Designing a minibinder for a Flavobacterium DUF3887 protein

A tyrosine sits on one of the target's helices, offering a broad ring and a hydroxyl group. It belongs to a site of helices, strands and loops on a DUF3887 domain-containing protein from Flavobacterium. All structures and binding outcomes here are computed, not measured.

Target: MKKIIFLICIGFVFSCAESKYPEQEKAVREQMKKMDGAAAYADKVQIEIIEIPAKKVYGILSQKAVYMMKTMASCISPECKYEMHRYTEKKLAYDKLMADSGKKVYYQAHVMLLEEKDTVVSSYMFLDDADTFIDFTPKLHP

Starting binder, 79 residues: MKLEELAEHLKRLKNERKFAEGVRFLVKLAREGTHDESFEALKILFKSADETKDKEIKKRIYELIGPLSFAHTRHFVEN

Here is the predicted structure of the unmutated complex.
Amino acid sequence: MKKIIFLICIGFVFSCAESKYPEQEKAVREQMKKMDGAAAYADKVQIEIIEIPAKKVYGILSQKAVYMMKTMASCISPECKYEMHRYTEKKLAYDKLMADSGKKVYYQAHVMLLEEKDTVVSSYMFLDDADTFIDFTPKLHP
Amino acid sequence: MKLEELAEHLKRLKNERKFAEGVRFLVKLAREGTHDESFEALKILFKSADETKDKEIKKRIYELIGPLSFAHTRHFVEN
């Protein structure tokens, strides 16, 4: 009496087969449960994980830091200047880590929330080789 | 409405509900827009937070911007 379940699994073999990265997928869901605004979706999202060079991860994160710095270029308040400085420090740290990565391999998680076959959320998260979330910063101020 | 016009509109809003609606629109655009749309929406959000003297409104805008950091990663992964 498992033929129907077996056929359903065959229909999802390329998308819902056994995860190649079960520890990393678990780590992503656990991180989402800690994140403001993401916790409600932590068990609803589809997660696709690939291996990615650490050097590329840090390059992406450095580019994101520069992007955020540019969005704050006109700020004059102390609060905004603090955020500008924080992203400047992130860029410098990621550039150094990129240079020091050697041939390390990390993980890229593509996190998708589907609602009635439409992708409602499409986001990326990165994990290092200890399955620790490499945070760009989900929250600007306490 | 053009993003520059929305920024000036937010400054003139005295109604907290209409201000919140404008901020919510910008947050949605930053999250879901193209690279350039997201960039411009973020600039307006930071400038609005920078220019407000109300500490609670400033805090709220920063709280809305924080989660957007995960949405923007796609611009750099998928290029």
């Amino acid at each position: 009496m498992k033929k129907i379940i077996f056929l359903i699994c065959i229909g999802f073999v390329f998308s819902c087969a056994e995860s190649k990265y079960p520890e990393q997928e678990k780590a992503v869901r656990e991180q989402m449960k800690k994140m403001d605004g993401a916790a409600a979706y932590a068990d609803k999202v589809q997660i696709e994980i690939i291996e990615i060079p650490a050097k590329k991860v840090y390059g992406i994160l450095s580019q994101k830091a520069v992007y955020m710095m540019k969005t704050m270029a006109s700020c004059i308040s102390p609060e905004c200047k603090y955020e500008m400085h924080r992203y400047t420090e992130k860029k410098l740290a990621y550039d150094k880590l990129m240079a020091d990565s050697g041939k390390k391999v990390y993980y890229q998680a593509h996190v998708m929330l589907l609602e009635e076959k439409d992708t409602v959320v499409s986001s990326y998260m990165f994990l290092d080789d200890a399955d620790t979330f490499i945070d760009f910063t989900p929250k600007l101020h306490p | 409405m053009k993003l520059e016009e929305l920024a000036e509109h937010l400054k003139r809003l005295k109604n907290e509900r209409k201000f919140a609606e404008g901020v919510r629109f910008l947050v949605k655009l930053a999250r879901e827009g193209t690279h350039d749309e997201s960039f411009e929406a973020l600039k307006i959000l930071f400038k609005s937070a920078d220019e407000t003297k109300d500490k609670e409104i400033k805090k709220r805008i920063y709280e809305l911007i924080g989660p957007l950091s995960f949405a923007h990663t796609r611009h750099f992964v998928e290029n």

That tyrosine is target Y67, which meets helices 3 and 4 of the binder. Every substitution is made in the binder, on the incumbent: the best design so far.

1. Q: Does F46H+V77L make a better or a worse binder?

A: A far worse one, by prediction, with no reliable placement on the target. On helix 3, F46 lies against target M68, T71 and M72; on helix 4, V77 meets target Y124. Polar histidine may suit the methionines poorly, but leucine could share the blame.

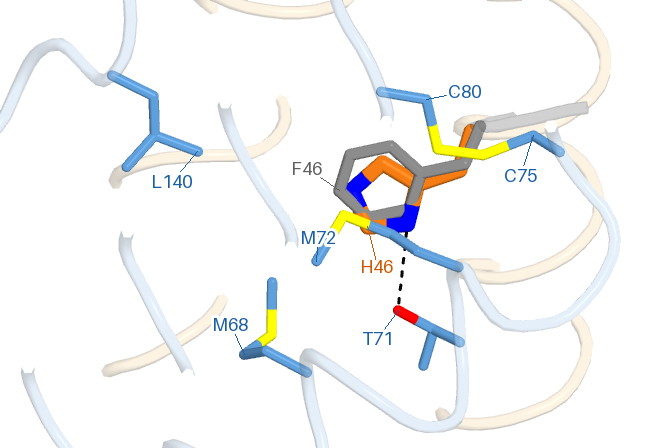
F46H near target M68, T71 and M72, with the old side chain gray, the new one orange and target residues blue. Each close-up shows one of several predicted models, with close polar atoms joined by dashes; a bond that most other predictions lack is treated as absent in the text.

2. Q: Is Y62W+R74K a gain, a loss or neutral for binding?

A: Neutral in the model, so the incumbent stays. Both substitutions are on helix 4. Tryptophan keeps tyrosine's contacts with target E79 and L140 and trades H141 for C80 and E83, while lysine meets target Y124 as arginine does. Similar chemistry seems to do similar work.

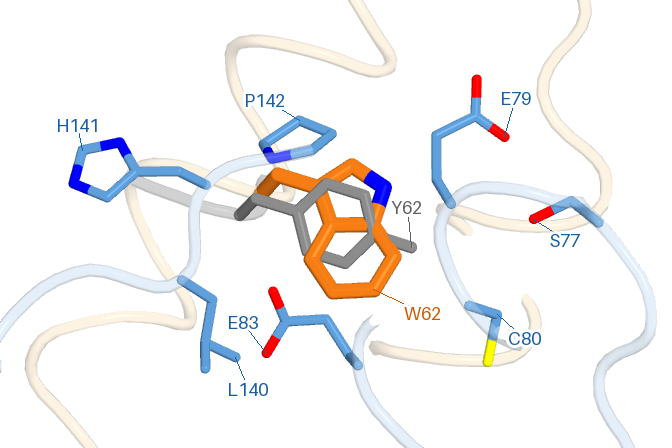
Y62W among target E79, C80, E83, L140 and H141.

3. Q: What effect on binding should we expect from L42Y?

A: A large predicted drop. L42, on helix 3, rests against target Y67 and T71; tyrosine keeps both and adds M68, while binder Y62 loses target H141. The contacts alone do not explain the size of the drop, though a bulky, polar-tipped ring may crowd a space suited to leucine.

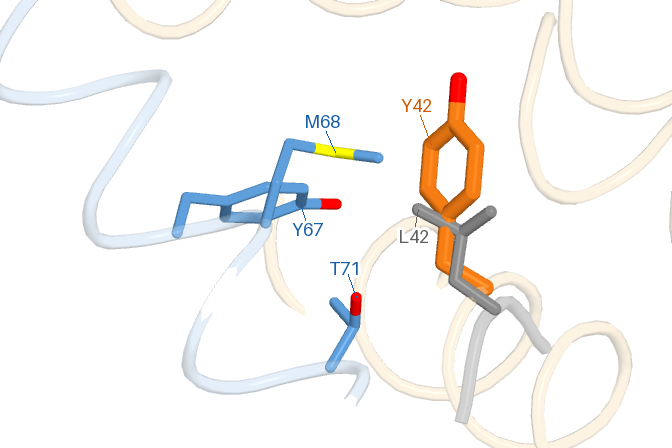
L42Y beside target Y67, M68 and T71.

4. Q: Is the binder better or worse with F39M+A71G?

A: Predicted to be far worse, with no trustworthy complex. F39, on helix 3, lies across target Y67, K70 and T71 and makes a backbone hydrogen bond with Y67; A71, on helix 4, only grazes target S123. Methionine lacks the flat ring and glycine can loosen a helix, so either might be responsible.

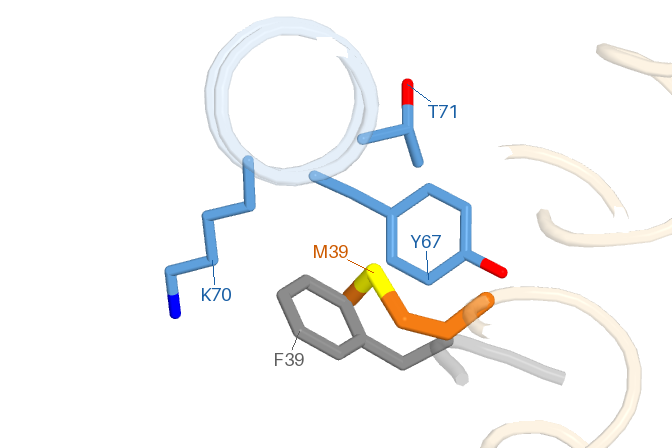
F39M with target Y67, K70 and T71.

5. Q: Gain, loss or neutral for F46I+F70Y?

A: Neutral as computed, and not kept. Isoleucine holds target T71 and M72 but gives up M68. On helix 4, Y70 retains target M35 and F133, loses P138, and adds hydrogen bonds to D135, F136 and T137. The two changes may offset each other, or both may matter little.

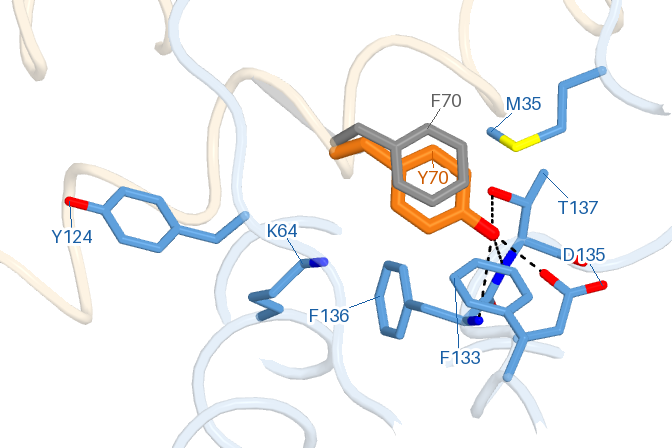
F70Y near target M35, F133, D135, F136 and T137.

6. Q: What is the expected effect of V23A?

A: Enhanced binding is expected, and this becomes the incumbent. Neither side chain at this helix 2 position has a lasting target contact. Elsewhere, binder R31 and F70 gain hydrogen bonds with target T119 and S123, and L42 reaches target M68, while a few other contacts go. Perhaps the smaller residue lets the helices settle differently.

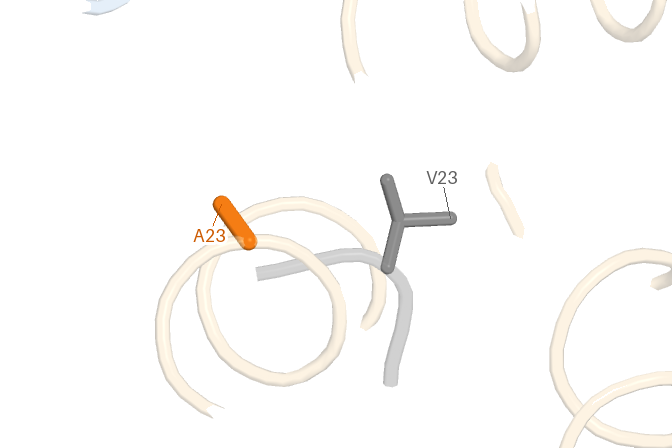
V23A, with the old binder laid onto the new pose and no target residue close enough to draw.

7. Q: Does E51K+H72F give a better or a worse binder?

A: A better one in the prediction, and both substitutions carry forward. Position 51, on helix 3, stays clear of the target. On helix 4, H72 hydrogen-bonds to target Y67, whereas phenylalanine only brushes it. Binder H35 gains a backbone hydrogen bond with Y67, and L64 reaches target P142. The benefit may be indirect, and neither substitution can claim it alone.

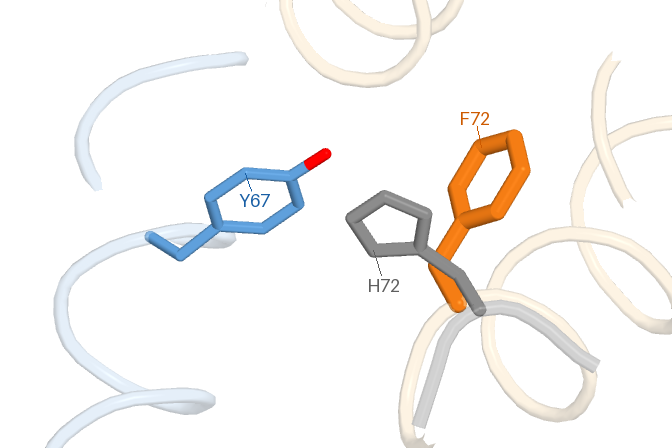
H72F beside target Y67.

8. Q: How would you label F39N+D50S: gain, loss or neutral?

A: A large predicted loss, with no dependable binding position. Asparagine removes the ring from target Y67. D50, on helix 3, hydrogen-bonds to the target loop at I76 and S77, where shorter, uncharged serine may not reach. Two plausible anchors change together, so we cannot separate their costs.

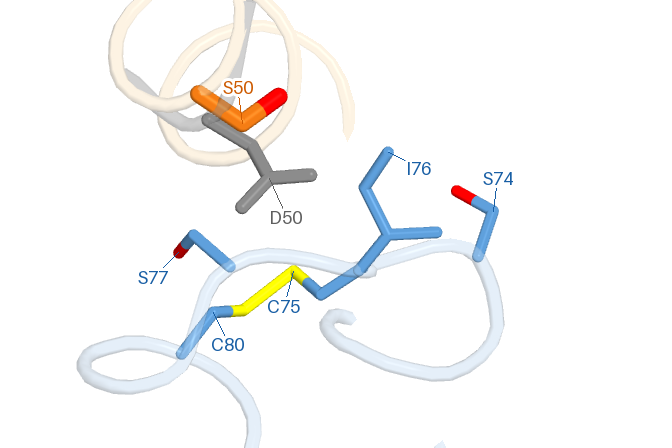
D50S near target C75, I76 and S77, with the variant laid onto the earlier design's pose.

9. Q: What should F76D do to binding?

A: It is expected to diminish it greatly. F76, on helix 4, covers target Q63, K64 and Y67; aspartate merely skims I60, Q63 and K64. Binder L42 also loses target Y67. This patch apparently wants a broad nonpolar face more than a negative charge, despite its lysine.

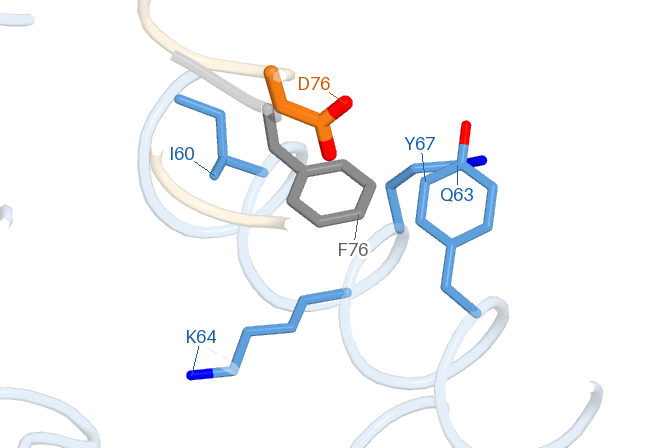
F76D among target I60, Q63, K64 and Y67.

10. Q: Better or worse with F46N+V77I?

A: Worse, in the model. Asparagine hydrogen-bonds to target T71 and keeps M72 but loses M68. Isoleucine keeps target Y124 and exchanges I60 for Q108 and F126. The variant containing F46I also loses M68 yet holds level, so polarity at 46 is a likelier cause, although position 77 may contribute.

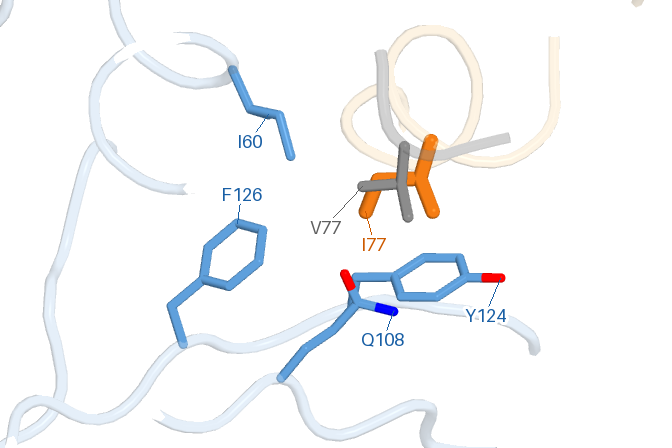
V77I with target I60, Q108, Y124 and F126.

11. Q: Is D50W+F70A a gain, a loss or neutral?

A: A large computed loss, and the binder's placement becomes uncertain. Tryptophan cannot reproduce aspartate's hydrogen bonds with target I76 and S77, and alanine strips away a ring that now lies on target S123 and M125. Either could be enough.

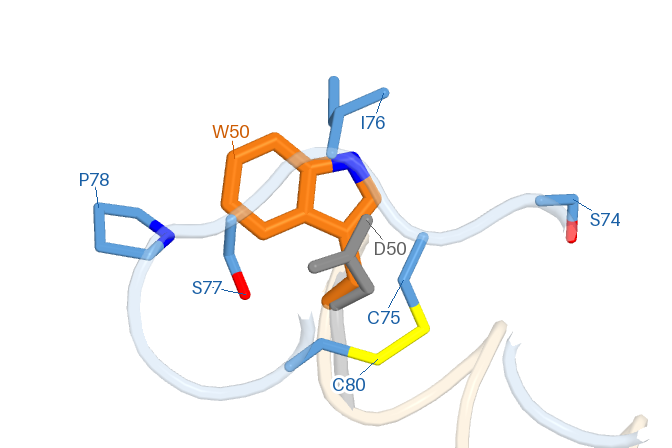
D50W near target I76, S77 and P78, with the variant laid onto the earlier design's pose.

12. Q: What do we expect from F39E+R74S?

A: Much weaker predicted binding. Glutamate still touches target Y67 but loses the backbone hydrogen bond, along with target K70 and T71. Serine keeps arginine's contact with target Y124. The lost coverage points toward position 39, without isolating it.

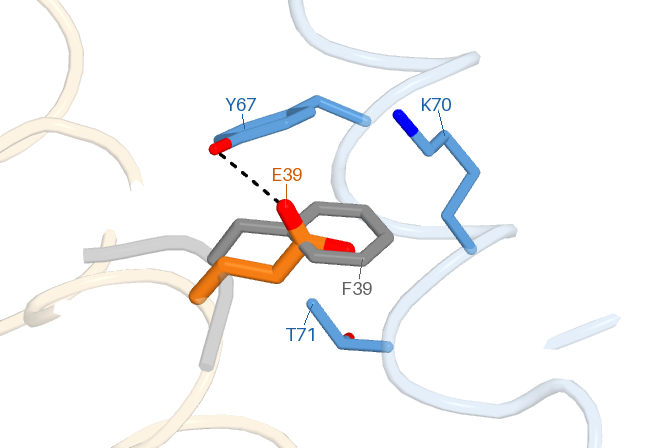
F39E beside target Y67, K70 and T71.

13. Q: Does F39L+E78F leave the binder better or worse?

A: Far worse, as modelled. Leucine preserves phenylalanine's contacts with target Y67, K70 and T71. On helix 4, E78 hydrogen-bonds to target Y124, while F78 has no consistent partner. That lost bond is a reasonable suspect, but leucine may also cover its partners less well than a ring.

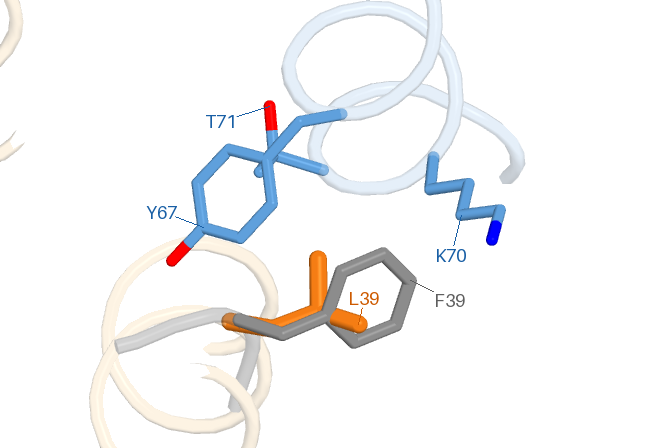
F39L against target Y67, K70 and T71.

14. Q: Gain, loss or neutral for G66Q+A71E?

A: A predicted loss. On helix 4, G66 grazes target K139, and glutamine just grazes T137 and L140 instead. E71 hydrogen-bonds to target S123, replacing a backbone bond from A71, while binder F70 loses its own bond there. Longer side chains may disturb the helix's approach to this strand.

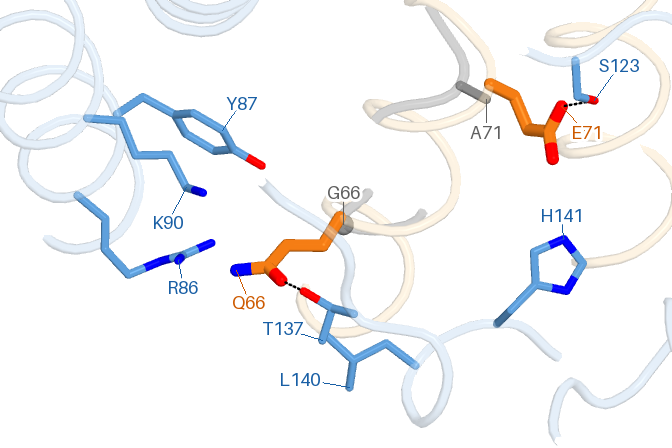
G66Q+A71E near target S123, T137 and L140, with the old binder laid onto the new pose.

15. Q: What effect is expected of P67A+F72S?

A: Stronger predicted binding, making this the incumbent. Alanine gives up proline's contacts with target K139, L140 and P142; serine, like phenylalanine, only brushes target Y67. Binder V27 gains target V121, and S69 gains target M68. Removing a proline may regularize helix 4, though serine could also contribute.

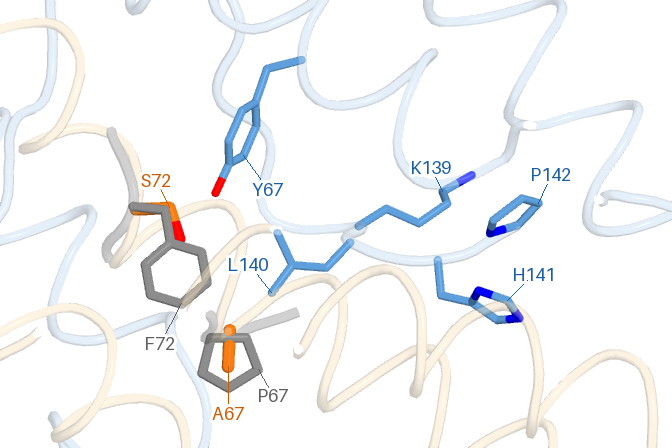
P67A+F72S with target Y67, K139, L140 and P142.

16. Q: Is the binder better or worse with R31Y?

A: Worse, by prediction. From helix 2, arginine hydrogen-bonds to the backbone of target T119 and V120. Tyrosine touches target V121 and S122 but makes neither bond, and binder V27 loses V121. This strand seems to prefer arginine's long reach and multiple hydrogen-bond donors.

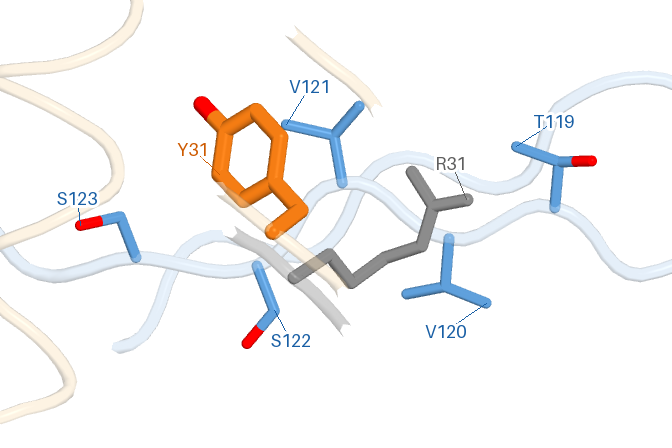
R31Y along target T119, V120, V121 and S122.

17. Q: Is K58Q+Y62M a gain, a loss or neutral?

A: Neutral in the model, so the incumbent stands. On helix 4, glutamine loses K58's salt bridge with target E79, but binder K55 forms one, perhaps compensating. Methionine meets target E83, replacing tyrosine's contact with E79 and hydrogen bond to the C80 backbone.

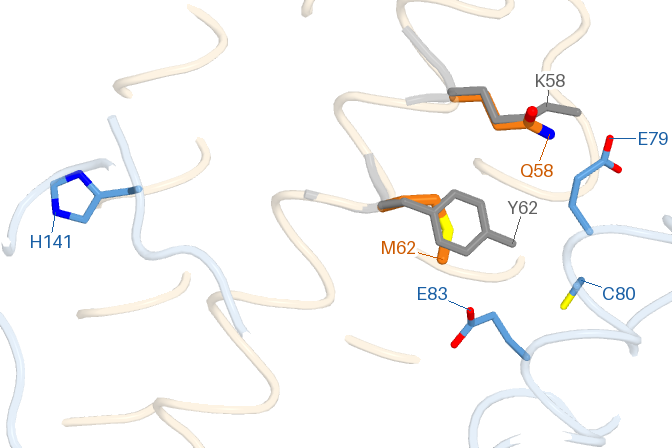
K58Q+Y62M near target E79, C80 and E83.

The best design overall is variant 15, carrying V23A+E51K+P67A+H72S relative to the start, with position 72 passing through phenylalanine. It is predicted to bind far better than the starting binder, through a confidently modelled interface.

Final binder: MKLEELAEHLKRLKNERKFAEGARFLVKLAREGTHDESFEALKILFKSADKTKDKEIKKRIYELIGALSFASTRHFVEN

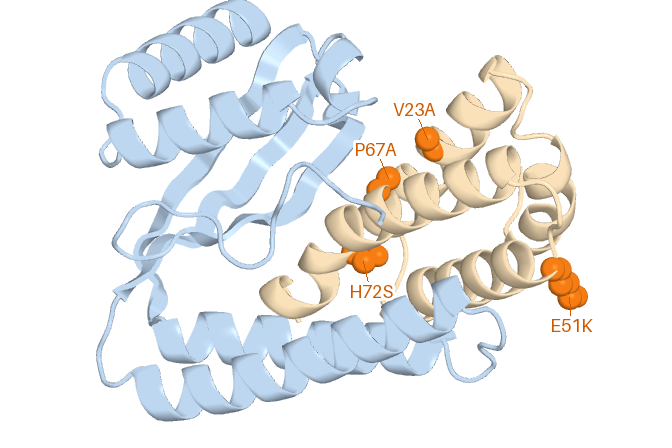
The whole final complex, with the target pale blue, the binder pale orange and side chains that differ from the start as orange spheres.

What does this target want? The predictions favor nonpolar cover for its helix around Y67: binder F39, a compact L42, a hydrophobic residue at 46 and the ring of F76. They favor hydrogen bonds around that core, from R31 to the target T119 and V120 backbone, D50 to target I76 and S77, and E78 to target Y124, with an aromatic residue at 70. Single substitutions support L42, F76 and R31; the other preferences are inferred from pairs.

Binder positions 58 and 62 look more tolerant, and the predicted gains come from positions with little or dispensable contact, including small residues at 23, 67 and 72. The predictions argue against polar or charged replacements in the nonpolar core, tyrosine at 42, enlarging 66 and 71 together, and trading the outlying hydrogen bonds for aromatic bulk.